Biochemist: The target is a MIP18 family-like domain-containing protein: MVTVDEVTRELEKVVDPEIGLPITEMHLVDEIDIKEDGILFIRYHLTAPFCPPIFAEDIGMNIRQLTSKLDGVKKVTVILHGHALANEINQRVNPDYTPPPSP

The starting nanobody, numbered sequentially like the target, is: DVQLQASGGGSVQAGGSLRLSCVASQNDDDIRFTGWYRQVPGSQRERVALILKYGTFLAGSVEGRFTISRDNAKNSIYLQMNNLKPEDSAVYYCRARLGKDYWGQGTQVTVSS

Here is the predicted structure of the unmutated complex.
């Protein structure tokens, strides 16, 4: 079963495309939720709600790509929150996107 | 340390083209080129074109006219600037990361009407 440490180690390879620091070091990863059936949810934000959408999309794609390769991971959903275009970005990053459950 | 050498600037008439080059002194697979920025005196440095993992960013004012590309074999990035306008006149800077940020020293682009 994949661990939070293994997921976090992959997330350390994801950098903000302009600032160039790992998103983990920038404290942009808000939730790592690992289900026993190998389904992974990762929630993140950016420093500003109006940063260029392509930056958020690039980060989300990179998160999904790297974590999907981990042994025992079956599916990864990567959720941006706090961005003005979060819904559109989430649909682009997650081709089979299902809205997350309400809190 | 990495040194970035920017070149290819110059003077052209409006409608002309220039190709900027930025070469890194160190051919290291871990070097990550960020892209190109520009600055007019008295203004802040602005994004022009950035290389992303899964795409590129182009500022709205240059979309359709500028193209950014990378040549890994030459450890370089390029900015192809077509249909230049006087408002494109600026010093153009390249940027890259290898452990920390590095900036090129700039190349002047001047577009006359």
């Amino acid at each position: 079963m994949v661990t939070v440490d293994e997921v976090t180690r992959e997330l350390e390879k994801v950098v903000d495309p302009e600032i160039g620091l790992p998103i983990t070091e920038m404290h942009l990863v808000d939730e790592i939720d690992i289900k026993e059936d190998g389904i992974l949810f990762i929630r993140y934000h950016l420093t500003a709600p109006f940063c260029p959408p392509i930056f958020a999309e690039d980060i989300g794609m990179n998160i999904r790509q790297l974590t999907s390769k981990l042994d025992g991971v079956k599916k990864v959903t990567v959720i941006l929150h706090g961005h003005a275009l979060a819904n559109e970005i989430n649909q682009r990053v997650n081709p089979d996107y299902t809205p997350p459950p309400s809190p | 340390d990495v040194q970035l050498q920017a070149s290819g600037g110059g003077s052209v008439q409006a409608g002309g083209s220039l190709r900027l080059s930025c070469v890194a002194s160190q051919n290291d697979d871990d070097i990550r080129f960020t892209g190109w920025y520009r600055q007019v005196p008295g203004s802040q440095r602005e994004r022009v074109a950035l290389i992303l993992k899964y795409g590129t960013f182009l500022a709205g004012s240059v979309e359709g006219r500028f193209t950014i590309s990378r040549d890994n074999a030459k450890n370089s990035i390029y900015l192809q600037m077509n249909n230049l306008k006087p408002e494109d006149s600026a010093v153009y800077y390249c940027r890259a990361r290898l452990g920390k940020d590095y900036w090129g020293q700039g190349t002047q682009v001047t577009v006359s009407s």

Structural biologist: Every structure and binding outcome here is predicted by computation, and none is measured.

Biochemist: What happens with Tyr54His in the binder's CDR2 and Arg97Trp in CDR3?

Structural biologist: Predicted binding is far weaker. In the parent sequence, Tyr54 lies against Met61, Asn62 and Gln65 on a target helix and makes a backbone hydrogen bond with target Asp58. Arg97 hydrogen-bonds to the backbone of Gly20 in a target loop. The mutant has no reliable docked structure, so either edit could be responsible. Neither is kept.

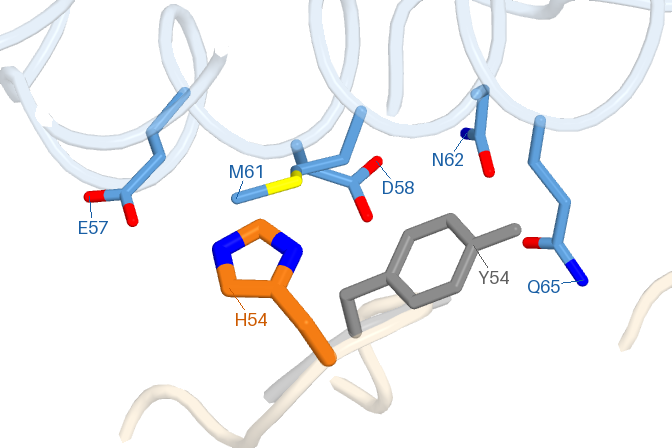
Tyr54His beside target Asp58, Met61, Asn62 and Gln65, with the old side chain gray, the new one orange and target residues blue. Dashes in these pictures mark polar contacts in a single prediction; some don't hold up in repeat predictions, and the text doesn't count them.

Biochemist: And Tyr54Gln with Arg97Tyr?

Structural biologist: This mutant ranks far lower, and its placement is uncertain. Glutamine gives up the flat ring that covers the target helix, while tyrosine removes the charge near target Gly20. Their effects can't be separated here, and the parent sequence stays.

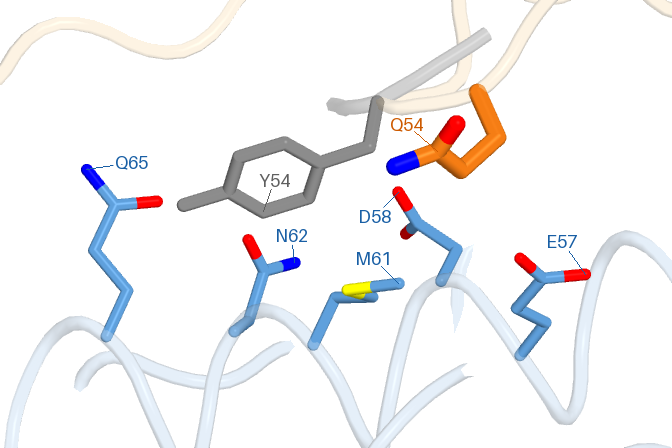
Tyr54Gln near target Asp58, Met61, Asn62 and Gln65.

Biochemist: What about Thr34Gln in CDR1 together with Tyr54Lys?

Structural biologist: The pair is expected to reduce affinity sharply and is dropped. Thr34 only grazes target Pro17 and Glu18, whereas Tyr54 is well engaged. A flexible, charged lysine may be a poor substitute for a ring against target Met61, though there is no dependable structure to confirm that.

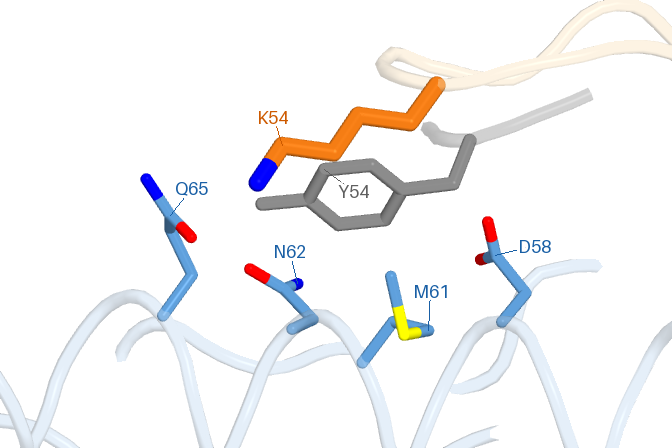
Tyr54Lys overlaid on the parent pose, by target Asp58, Met61, Asn62 and Gln65.

Biochemist: How does Leu50Pro with Arg97Lys fare?

Structural biologist: It is predicted to bind much more weakly, with no clear binding mode, so we discard it. Leu50 in CDR2 rests against target Phe55, and proline could both shrink that contact and distort the backbone. Lysine keeps arginine's charge but may not reproduce its hydrogen bond to target Gly20.

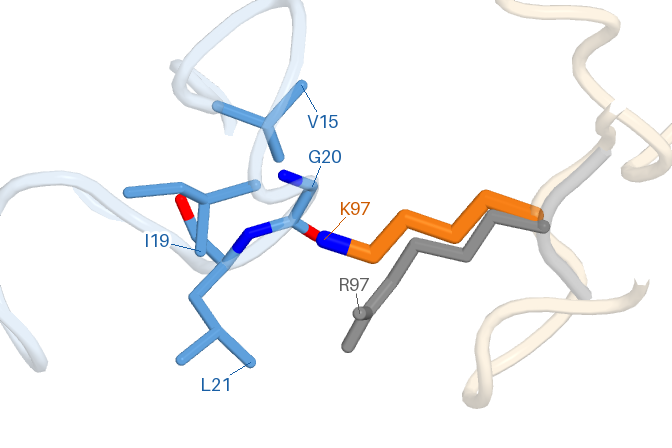
Arg97Lys superimposed on the parent pose, near target Val15, Ile19, Gly20 and Leu21.

Biochemist: Suppose Arg97Tyr is paired with Lys53Pro.

Structural biologist: That ranks far below the parent sequence, which stands. Lys53 in CDR2 makes a backbone hydrogen bond with target Asp58, and proline has no amide hydrogen to donate. That is a plausible cost, but the complex is poorly defined and the Gly20 contact is altered too.

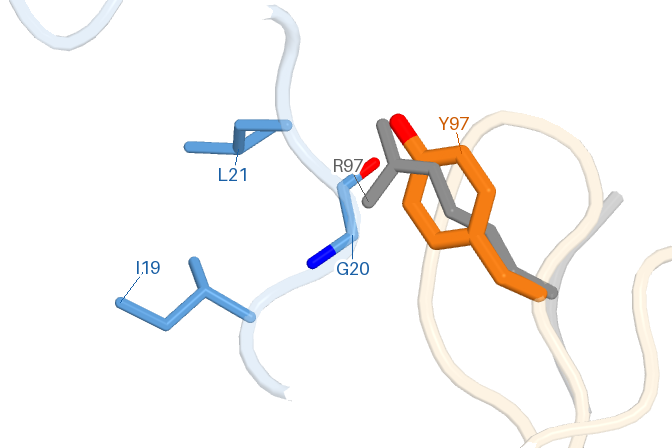
Arg97Tyr placed on the parent pose, beside target Ile19, Gly20 and Leu21.

Biochemist: What do Leu52Tyr and Asp101Glu do?

Structural biologist: Predicted binding becomes much weaker, and both are set aside. Leu52 in CDR2 nestles among target Pro17, Ile54, Phe55 and Asp58, where loop meets helix. Asp101 in CDR3 has no lasting target contact. I suspect tyrosine is too large for leucine's niche, although the mutant can't be docked with confidence.

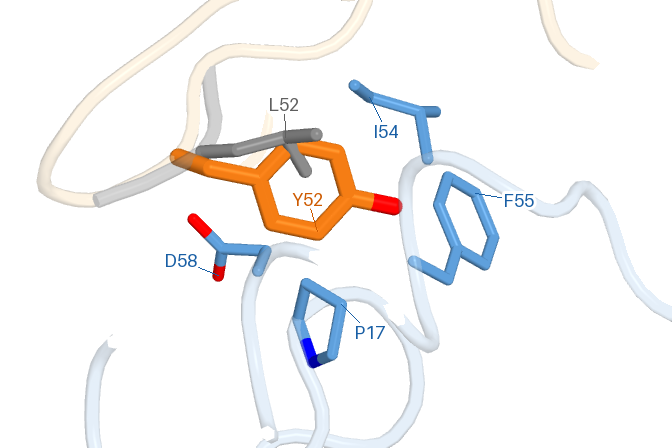
Leu52Tyr overlaid on the parent pose, among target Pro17, Ile54, Phe55 and Asp58.

Biochemist: And Arg32Ala in CDR1 with Leu52Asn?

Structural biologist: This mutant ranks lower and isn't kept. Alanine shortens a side chain that touches target Val15. Asparagine is close to leucine in size, but puts a polar amide into a largely hydrophobic niche. That could be the problem, though no trustworthy pose emerges.

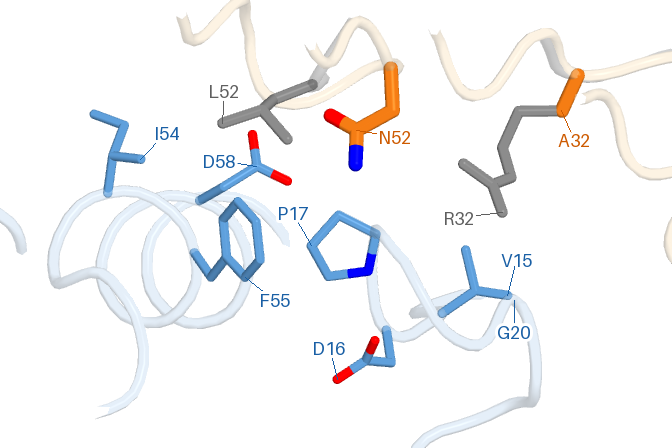
Leu52Asn and Arg32Ala on the parent pose, with target Val15, Pro17, Ile54, Phe55 and Asp58.

Biochemist: What comes of Thr56Ile in CDR2 plus Arg97Tyr?

Structural biologist: Together they are expected to enhance affinity, and this becomes the parent sequence. Tyr97 gives up the hydrogen bond to target Gly20 but lies against both Gly20 and Val15. Ile56, like the threonine, only brushes target Ile54. Elsewhere, binder Phe33 now meets target Pro17, and Arg32 touches target Lys13 and hydrogen-bonds to its backbone, while framework Arg47 loses its packing against target Glu18.

Biochemist: So how should I read the earlier Arg97Tyr mutants?

Structural biologist: A ring may suit this nonpolar stretch of loop, although Ile56 could share the credit. Tyrosine is evidently acceptable here, which shifts suspicion to its earlier partners, Tyr54Gln and Lys53Pro.

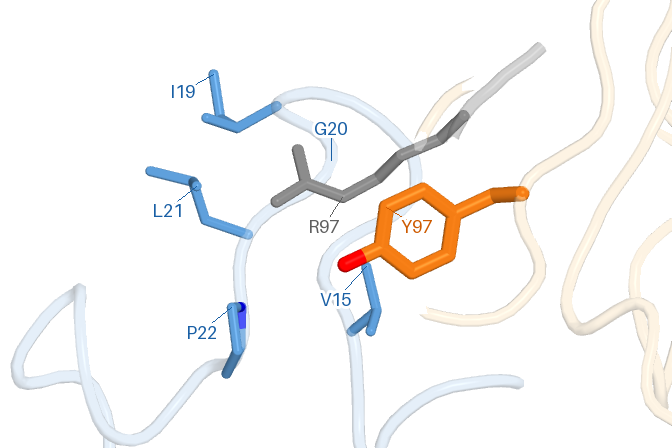
Arg97Tyr next to target Val15, Ile19, Gly20, Leu21 and Pro22.

Biochemist: What about Phe57Tyr in CDR2 and Gly99Asn in CDR3?

Structural biologist: The mutant is predicted to bind more tightly, so both edits carry forward. Tyr57 covers target Pro52, Ile54 and Phe55 just as phenylalanine does, keeping a ring on that hydrophobic patch. Position 99 has no persistent target contact either way, and binder Arg32 stops packing against target Lys13. The contacts don't explain the gain.

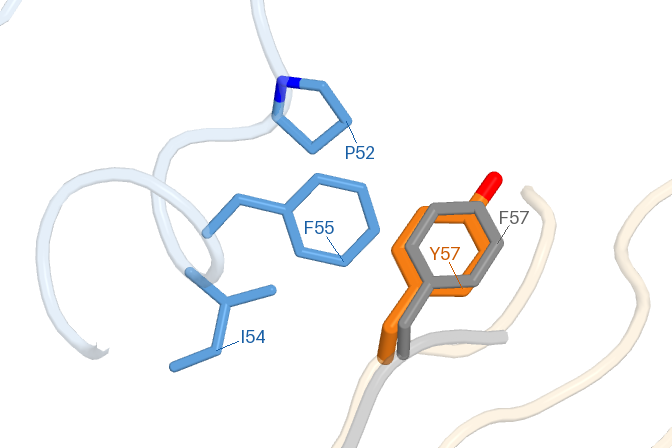
Phe57Tyr against target Pro52, Ile54 and Phe55.

Biochemist: How about Phe33Arg in CDR1 with Gly55Glu in CDR2?

Structural biologist: Predicted binding is far weaker, with no convincing complex, and the parent sequence remains. Arginine replaces the ring lying on target Pro17 with a charge. Gly55 only skims target Ile54, but glutamate adds bulk and charge where the loop may need glycine's flexibility.

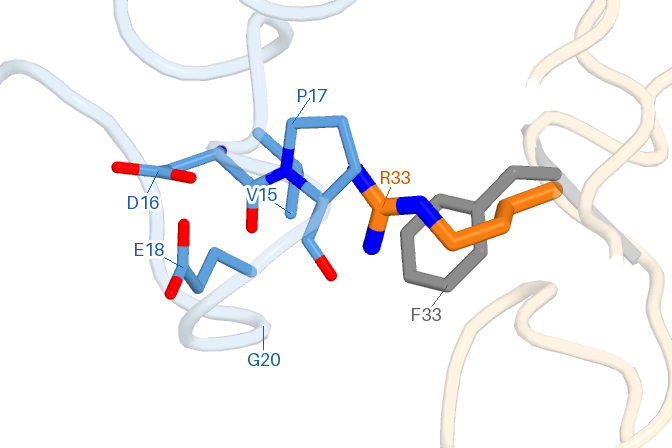
Phe33Arg superimposed on the parent pose, near target Val15, Pro17, Glu18 and Gly20.

Biochemist: And Arg32Ala combined with Tyr54Phe?

Structural biologist: This one ranks higher and becomes the parent sequence. Ala32 still touches target Val15, though the hydrogen bond to target Lys13 is gone. Phe54 keeps the backbone bond to target Asp58, and its packing shifts from Asp58, Met61 and Asn62 to Met61, Asn62 and Gln65. Binder Phe33 also gains contact with target Gly20.

I can't divide the credit, but the hydroxyl at 54 seems dispensable when the ring stays. Since Ala32 is tolerated, Leu52Asn looks the likelier cause of that earlier setback.

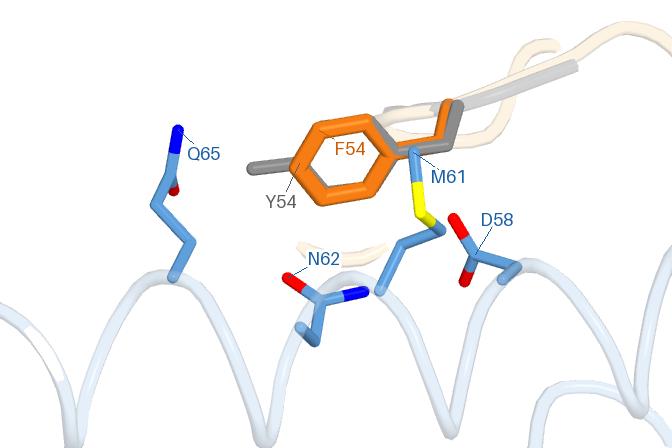
Tyr54Phe alongside target Asp58, Met61, Asn62 and Gln65.

Biochemist: What follows from Leu52Pro with Tyr57Phe?

Structural biologist: A large drop in predicted affinity, so neither is adopted. The docking is unreliable, but Phe57 covers target Pro52, Ile54 and Phe55 well in earlier designs. That points to the proline, which probably can't fill leucine's niche and may bend CDR2.

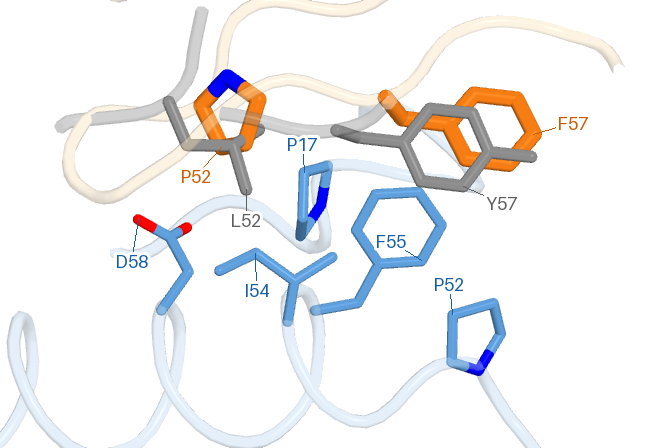
Leu52Pro and Tyr57Phe with target Pro17, Pro52, Ile54, Phe55 and Asp58.

Biochemist: And if Phe33Trp accompanies Leu52Tyr?

Structural biologist: The mutant ranks much lower, lacks a settled pose and is dropped. Phe33 and Leu52 both touch target Pro17, so enlarging both may crowd that loop. Leu52Tyr also fares badly with a different partner, so this says little about tryptophan alone.

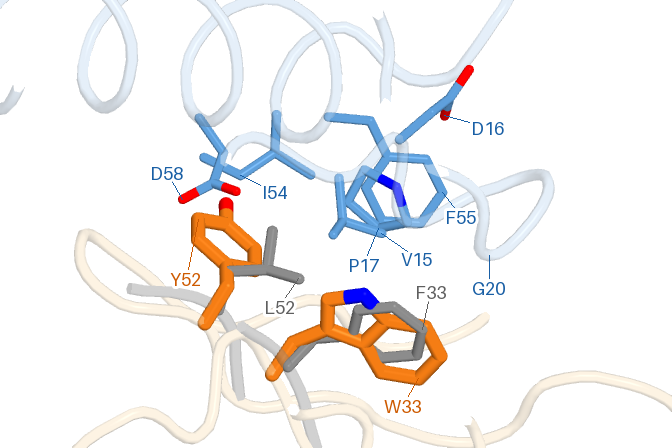
Phe33Trp and Leu52Tyr overlaid on the parent pose, around target Pro17, Gly20, Ile54, Phe55 and Asp58.

Biochemist: What is the result for Lys53Pro with Ile56Val?

Structural biologist: It is predicted to bind far more weakly, and the parent sequence holds. Here the contacts can be compared. Lys53 has its backbone hydrogen bond with target Asp58 and leans on target Asn62, whereas Pro53 loses the bond and hardly reaches either residue. Val56 grazes target Ile54 as isoleucine does. Binder Arg47 gains a salt bridge to target Glu18, which doesn't compensate. The lost backbone bond is the likeliest explanation, consistent with the other Lys53Pro mutant.

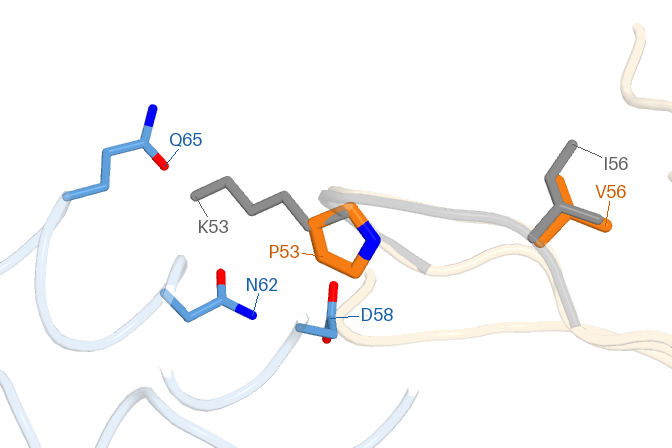
Lys53Pro and Ile56Val, with target Asp58, Asn62 and Gln65.

Biochemist: How do Phe54Leu and Tyr97Ala compare?

Structural biologist: They are expected to reduce affinity greatly and aren't retained. Leucine is hydrophobic but lacks the flat face that lies across target Met61, Asn62 and Gln65. Alanine removes the ring over target Val15 and Gly20. With no credible pose, either loss could account for it.

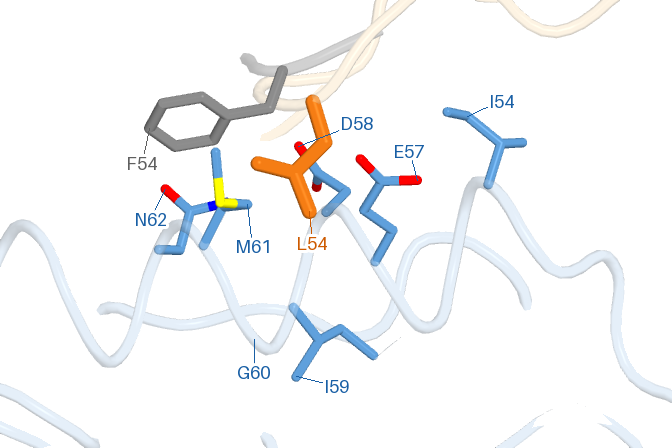
Phe54Leu placed on the parent pose, near target Asp58, Met61 and Asn62.

Biochemist: What about Phe33Ile with Gly55Met?

Structural biologist: This ranks far lower, and its orientation is unresolved, so we keep the parent sequence. Branched isoleucine may cover target Pro17 and Gly20 less well than a ring. Alternatively, binder position 55 may not accept a long side chain, charged or otherwise.

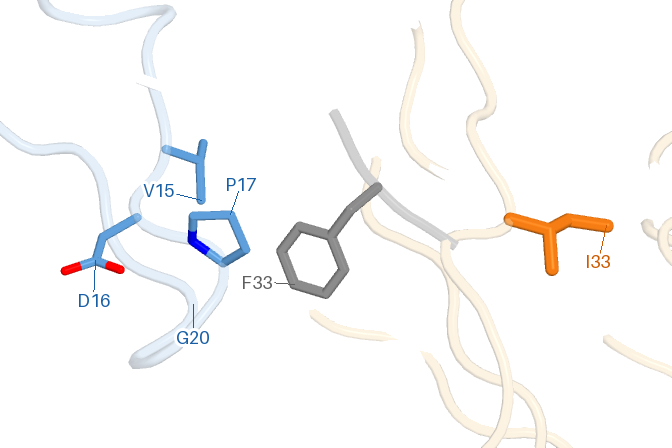
Phe33Ile superimposed on the parent pose, beside target Val15, Asp16, Pro17 and Gly20.

Biochemist: And Phe33Ala with Phe54Met?

Structural biologist: Predicted binding is much weaker again, and the pair is rejected. One ring is taken from the target's Pro17 loop and another from the helix around Met61. Flexible methionine may not replace a rigid aromatic surface, but the structure is too uncertain to assign blame.

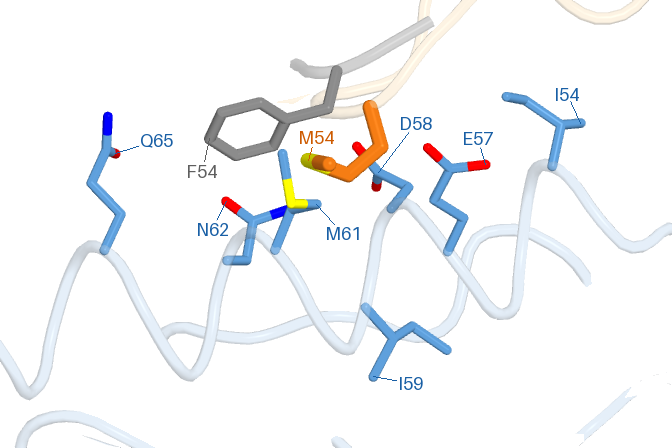
Phe54Met overlaid on the parent pose, by target Asp58, Met61, Asn62 and Gln65.

Biochemist: What do you see for Leu52Lys and Ile56Phe?

Structural biologist: The mutant is predicted to bind far more weakly, has no well-defined pose and is not kept. Lysine would put a charge against target Pro17, Ile54 and Phe55, and nearby Asp58 may not offset the cost of burying it. Phenylalanine adds bulk at a position that only skirts the target, with unknown effect.

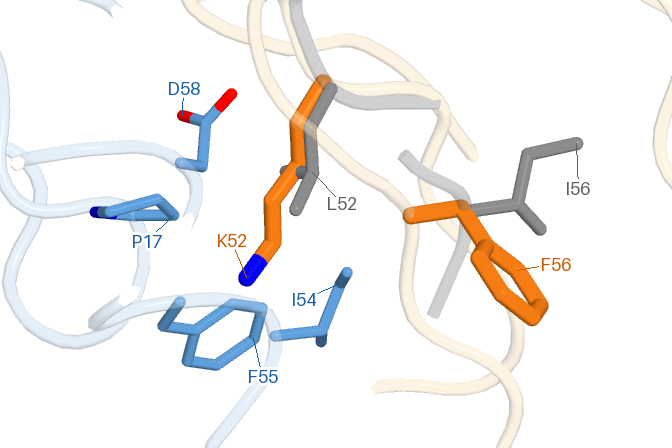
Leu52Lys and Ile56Phe on the parent pose, with target Pro17, Ile54, Phe55 and Asp58.

Biochemist: And Tyr57Val with Tyr97Glu?

Structural biologist: It ranks far below the parent sequence, which is unchanged. Valine probably can't span target Pro52, Ile54 and Phe55, and glutamate brings a negative charge to the nonpolar surface of Val15 and Gly20. Both are inferences, since no reliable complex is predicted.

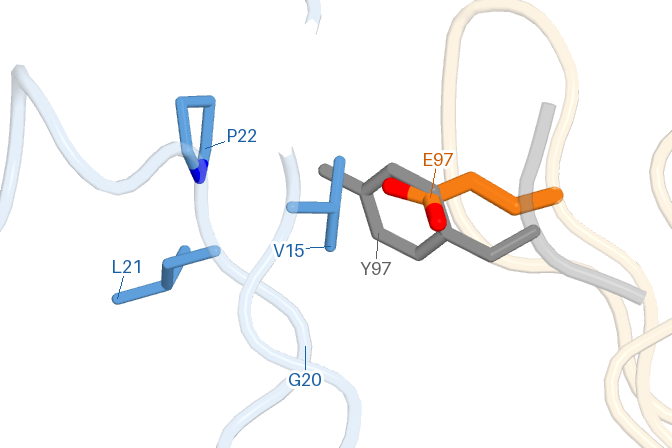
Tyr97Glu superimposed on the parent pose, near target Val15, Gly20, Leu21 and Pro22.

Biochemist: Which design comes out best overall?

Structural biologist: The one carrying Arg32Ala, Tyr54Phe, Thr56Ile, Phe57Tyr, Arg97Tyr and Gly99Asn. It ranks far higher than the start and has a confidently predicted interface. Its sequence is: DVQLQASGGGSVQAGGSLRLSCVASQNDDDIAFTGWYRQVPGSQRERVALILKFGIYLAGSVEGRFTISRDNAKNSIYLQMNNLKPEDSAVYYCRAYLNKDYWGQGTQVTVSS

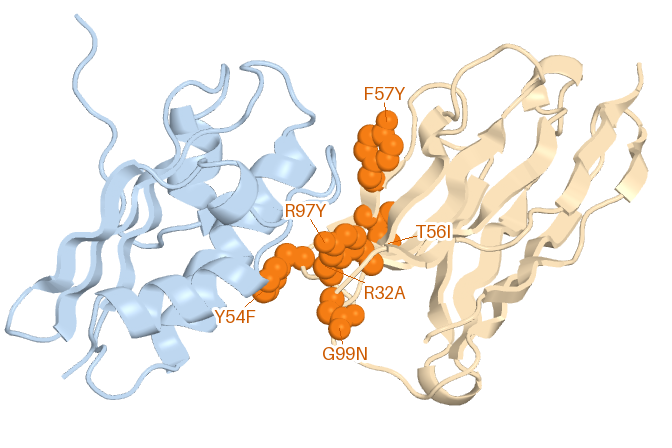
The whole final complex, with the target pale blue, the binder pale orange and side chains that differ from the start as orange spheres.

Biochemist: So what does this target want from a binder?

Structural biologist: The predictions favor a largely hydrophobic, aromatic surface centered on CDR2. Binder Leu52 fits between target Pro17, Ile54, Phe55 and Asp58, while Leu50 and Arg47 also rest against Phe55. Binder positions 53 and 54 make backbone hydrogen bonds with target Asp58. Phenylalanine or tyrosine suits position 54, over target Met61, Asn62 and Gln65, and position 57, over target Pro52, Ile54 and Phe55. On the target loop, binder Phe33 covers Pro17 and Gly20, Tyr97 covers Val15 and Gly20, and alanine is enough at 32.

Because every edit comes paired, the cautions are inferences. The predictions argue against proline at binder positions 50, 52 or 53, bulkier or polar replacements for Leu52, and long side chains in place of Gly55. They also disfavor trading the rings at 33, 54, 57 and 97 for small, aliphatic or charged side chains.